# Mutating a minibinder against an HNH nuclease domain-containing protein

The target, an HNH nuclease domain-containing protein from Enterobacterales: MANFLFSRTDYLLIKDSITKGHKSWKDECLTVLKAKIKEYLKARQRFVCCYCLRSFHGEFNFVIDIEHILPKHKHTEHMFELENLAASCKRCNMKMKGRRIDFLKDSFIGSSDPFAKEHYLFIHPNRDVFEDHIDYEYHQKGRDIMVFYRPIKDSSKGKYNIDFFKLEQLSVNSFSKAQGLDVEDEDHYDGNPDDDDIDDEEEQLKSSLHADIDSEIEKLFNSKL

The starting binder, 63 residues long: MSEIQREAVRIFDRIMSKLGSVDLMQDGFYRFKWRMKMKGGLDAELDEELRKTLNRWVRILRQ

The binder's first two helices lie against a helical stretch of the target, where hydrophobic L209, I213, I217, L220 and F221 sit among charged residues. Helix 2 also reaches target I18, K74 and E77, and joins helix 3 in contacting the region around target G110.

None of these binders has been made or assayed; all structures and outcomes are predictions.

## Trial 1: D27S/D47E

The starting design is the current lead. Binder D27, in helix 2, forms a salt bridge with target K206 and a hydrogen bond with H210, close to like-charged E77. Binder D47, in helix 3, grazes target S112. What does D27S/D47E do to affinity?

Predicted affinity holds steady, so neither mutation is kept. S27 retains the hydrogen bond without the salt bridge, and E47 remains peripheral. Relief from repulsion may offset the lost attraction.

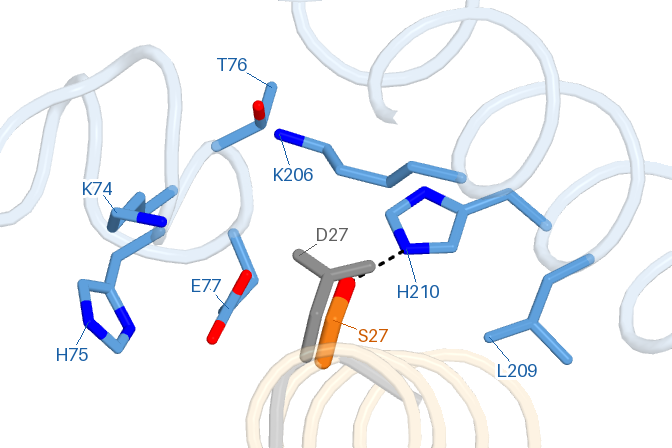
D27S near target E77, K206 and H210, with the old side chain gray, the new one orange and target residues blue. Throughout, dashed lines are the polar contacts of just the one model drawn; the text goes by what most predictions agree on, which may be fewer bonds.

## Trial 2: T53V

Binder T53, in helix 3, has no lasting contact with the target. Gain, loss or no change from T53V?

No change is predicted, and T53 stays. Valine also fails to engage the target, which probably explains the indifference.

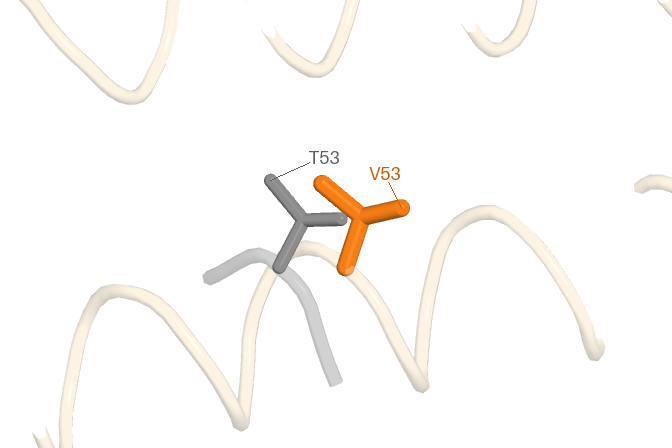
T53V, with no target residue near enough to draw.

## Trial 3: Y30L

Binder Y30, in helix 2, hydrogen-bonds to the backbone of target F108 and S111 and rests against F108 and P114. Do you think Y30L pushes affinity up or down?

Neither direction, the prediction suggests, so the current lead stands. L30 lies against target H75 and E77 instead, perhaps trading one modest contribution for another.

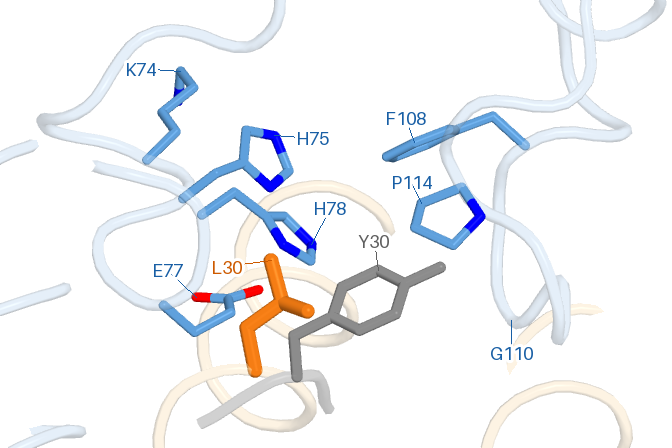
Y30L among target H75, E77, F108 and P114.

## Trial 4: D27S

Binder D27, the partner of target K206 and H210, now changes alone. Does D27S make the association less stable?

No, modelled stability is about the same, and D27 stays. Serine still touches K206 and hydrogen-bonds to H210, suggesting that negative charge is dispensable here.

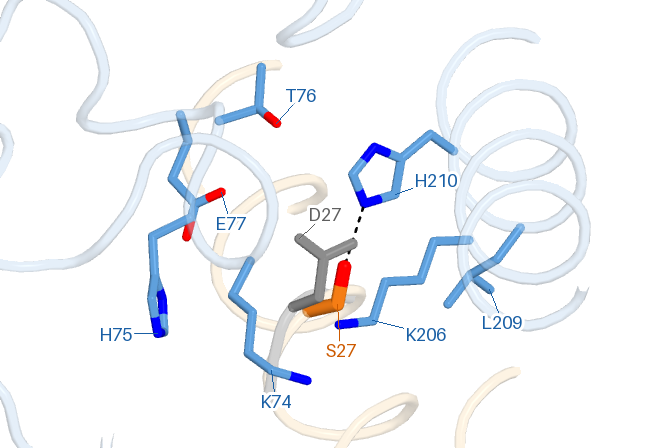
D27S beside target K206 and H210.

## Trial 5: L24A

Binder L24, early in helix 2, nestles against target L205, K206 and L209. What happens to binding with L24A?

Predicted binding gets weaker, and the mutation is dropped. Alanine only brushes L209 and is probably too short to replace leucine's hydrophobic packing.

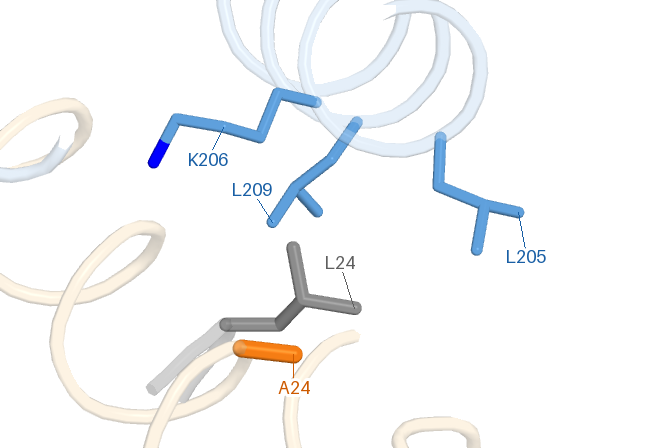
L24A facing target L205, K206 and L209.

## Trial 6: D27K

This mutation reverses the charge of binder D27, which contacts target K206 and H210. Is D27K expected to enhance or reduce affinity?

It is expected to reduce it, so D27 remains. K27 pairs with target E202 but loses H210 and approaches positively charged K74, whose salt bridge to binder D23 disappears. Since neutral serine is tolerated, the added positive charge is the likely problem.

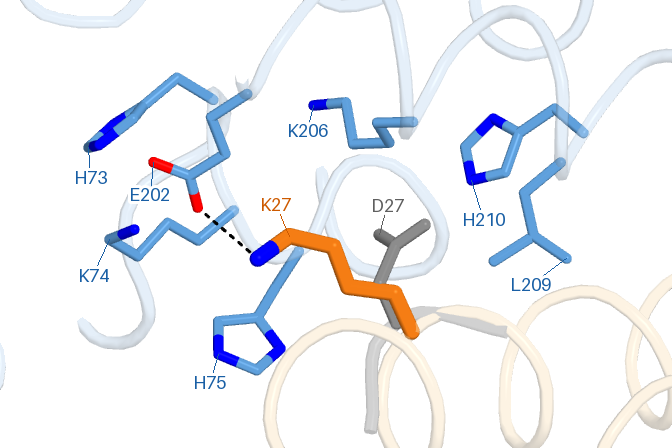
D27K among target K74, E202, K206 and H210.

## Trial 7: Y30E/K39M

Binder Y30 hydrogen-bonds to the target backbone at F108 and S111. Further along helix 2, K39 forms a salt bridge with target E218 and touches F221. What does Y30E/K39M do to affinity?

It raises predicted affinity greatly, and this variant becomes the current lead. E30 hydrogen-bonds to target H75, despite negatively charged E77 nearby. M39 gives up the salt bridge but stays against F221. The new hydrogen bond, a more hydrophobic partner for F221, or both could be responsible; neither mutation is tested alone.

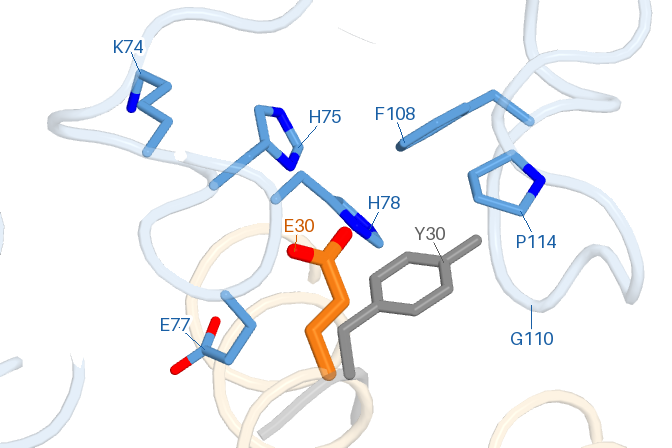
Y30E near target H75, E77 and F108.

## Trial 8: L24F/G41R

In the current lead, binder L24 only skims target L205, K206 and L209, while binder G41, in a loop, grazes target F221. Gain, loss or no change from L24F/G41R?

A large predicted loss, so both are discarded. F24 presses against target E202, L205 and K206, and R41 against F221, but binder R31 loses its hydrogen bond to the backbone of target I18. Added bulk at either position may disturb the wider fit.

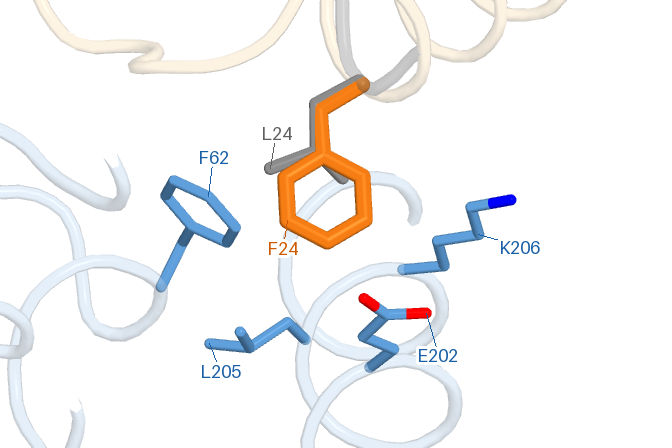
L24F near target E202, L205 and K206, with the old binder laid onto the new pose.

## Trial 9: L24F/F29L

Binder L24 lightly touches the target around L205, and F29, also in helix 2, rests on target G110. Would you expect L24F/F29L to push affinity up or down?

Down, in the prediction, and the current lead holds. F24 again meets target E202, L205 and K206, while L29 makes no stable contact. The binder shifts, bringing helix 1 against target F60 and F62. Losing the ring over G110 may contribute, but the mutations' effects cannot be separated.

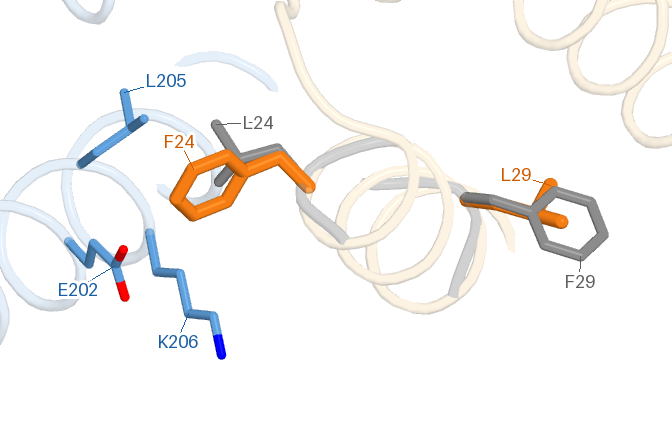
L24F/F29L with target E202, L205 and K206, the old binder overlaid on the new pose.

## Trial 10: F29R

Here binder F29, which covers target G110, changes on its own. Does F29R make the association less stable?

Yes, it is predicted to be far less stable, and F29 stays. The variant cannot be placed reliably on the target, so contacts offer no explanation. Plausibly, a flat ring suits glycine's exposed backbone better than a flexible, charged chain does.

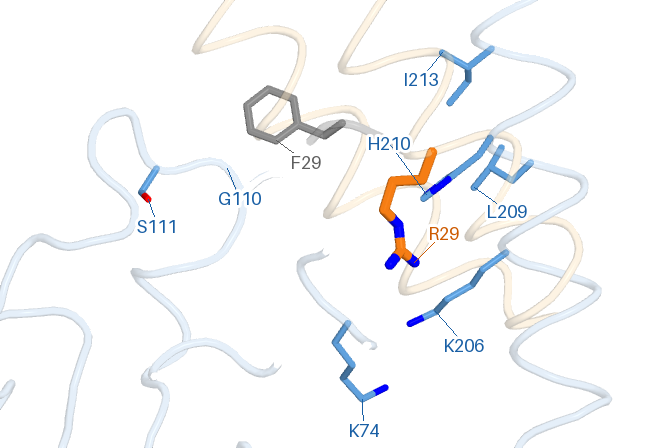
F29R laid onto the earlier design's pose, with target K74, G110 and S111.

## Trial 11: F29Y/W34K

Binder F29 touches target G110, while W34, in the same helix, lies against target K15, I18 and E77. What happens to binding with F29Y/W34K?

Computed binding gets much weaker, and neither is kept. Neither new residue holds a target contact, and the binder shifts toward target F60 and F62. Lysine may be a poor substitute for tryptophan's broad surface beside K15, although tyrosine's hydroxyl could also matter.

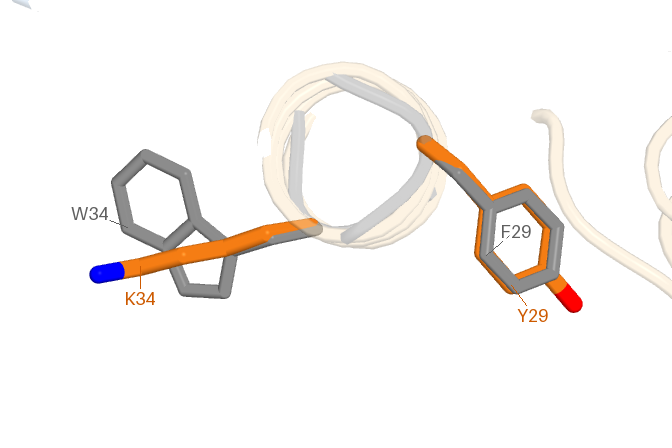
F29Y/W34K, with the old binder laid onto the new pose and no target residue near enough to draw.

## Trial 12: I15R

Binder I15, in helix 1, makes only glancing contact with target L209 and I213. Is I15R expected to enhance or reduce affinity?

It is expected to enhance it, and I15R joins Y30E/K39M in the current lead. R15 forms salt bridges with target D212 and E216. Its length and charge apparently turn an underused position into a partner for this acidic patch.

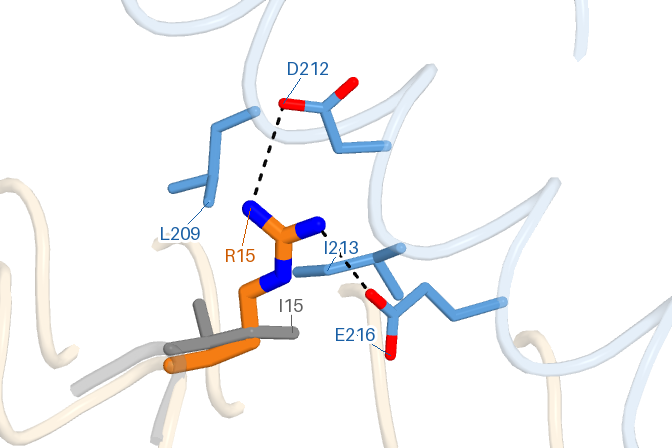
I15R beside target L209, D212, I213 and E216.

## Trial 13: D23E/R31H

In helix 2, binder D23 pairs with target K74 and K206. Binder R31 forms salt bridges with target E77 and D214, hydrogen-bonds to the I18 backbone and touches H210 and I213. What does D23E/R31H do to affinity?

It lowers predicted affinity sharply, so both are dropped. E23 keeps the K74 bridge but loses K206. H31 hydrogen-bonds to E77 and D214, without the salt bridges or backbone bond. Poorer charge pairing at either position could explain the loss.

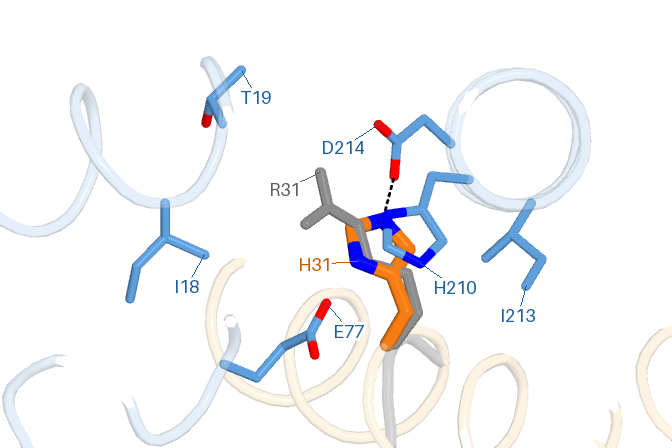
R31H among target I18, E77, H210 and D214.

## Trial 14: R31Q

Binder R31, which links target I18, E77 and D214, now changes alone. Gain, loss or no change from R31Q?

A large loss is predicted, and R31 stays. Glutamine touches target H210 and I213 and hydrogen-bonds to D214, but loses E77 and I18. This acidic site seems to need arginine's reach and charge.

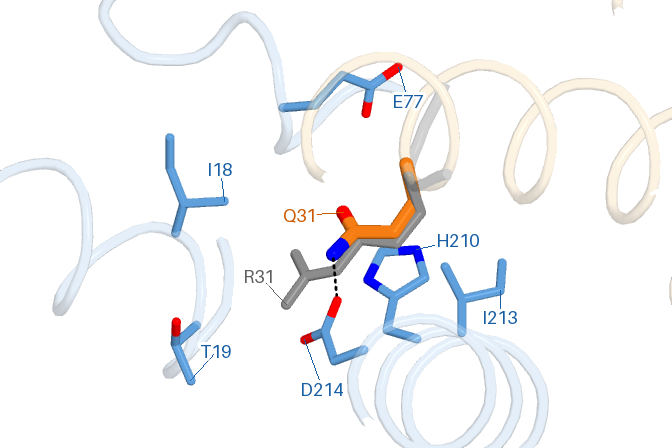
R31Q among target I18, E77, I213 and D214.

## Trial 15: D23N

Binder D23 bridges target K74 and K206, with acidic E202 nearby. In your view, does D23N push affinity up or down?

Far down, by prediction, so D23 remains. Asparagine is similar in size but neutral, and keeps no persistent target contact. Attraction to the lysines therefore appears to outweigh repulsion from E202.

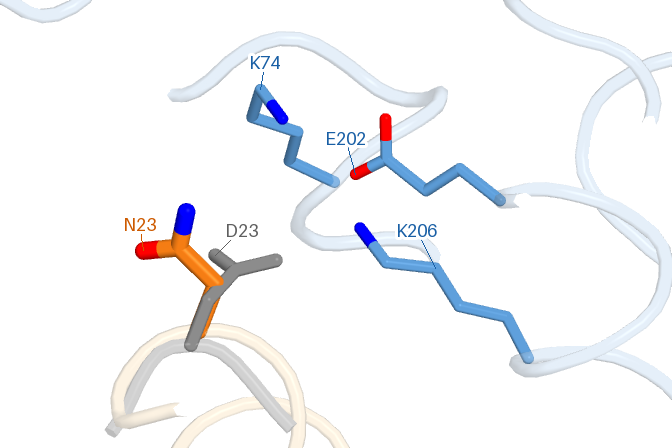
D23N near target K74, E202 and K206.

## Trial 16: M36W

Binder M36, in helix 2, sits against target I217 and F221. Does M36W make the association less stable?

Yes, the modelled association is less stable, and M36 stays. Tryptophan keeps both contacts and adds target L220, yet binder W34 and L54 lose touch with target T19 and G110, respectively. The rigid ring may fit less comfortably than flexible methionine.

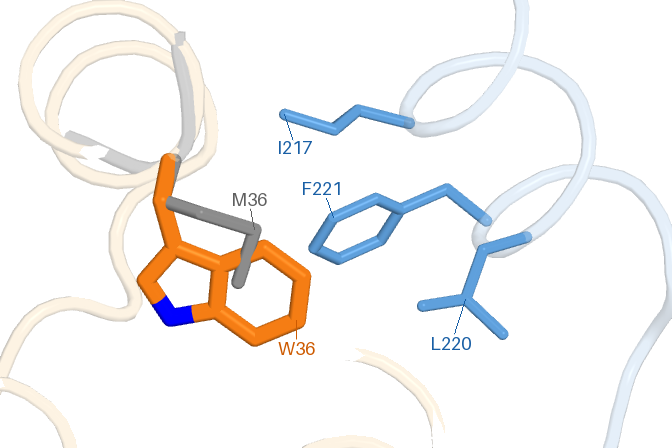
M36W against target I217, L220 and F221.

## What this target wants from a binder

The best design carries I15R/Y30E/K39M and is predicted, with a confidently modelled interface, to bind far better than the start: MSEIQREAVRIFDRRMSKLGSVDLMQDGFERFKWRMKMMGGLDAELDEELRKTLNRWVRILRQ

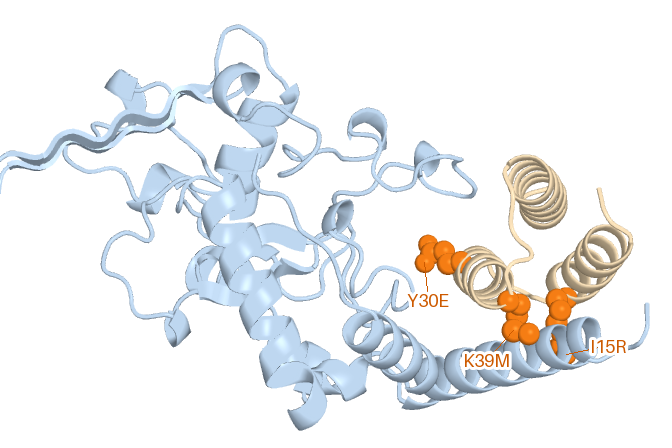
The final complex, with the target pale blue, the binder pale orange and the I15R/Y30E/K39M side chains as orange spheres.

The predictions favor matched charges around a hydrophobic core. On the binder, that means aspartate at 23 for target K74 and K206, arginine at 31 for E77 and D214, and arginine at 15 for D212 and E216. Binder E30 and M39 are favored together, facing target H75 and F221.

Binder I4, I11, F32 and M36 cover the target's hydrophobic stripe, though only M36 is varied here. The predictions also favor keeping binder L24, aromatic F29 and, less certainly, W34. Serine at 27 and valine at 53 are tolerated in the starting design, without benefit.

The changes to avoid, on these predictions, are neutralizing binder position 23 or 31, placing positive charge at 27 or 29, trimming 24 to alanine and enlarging 36 to tryptophan.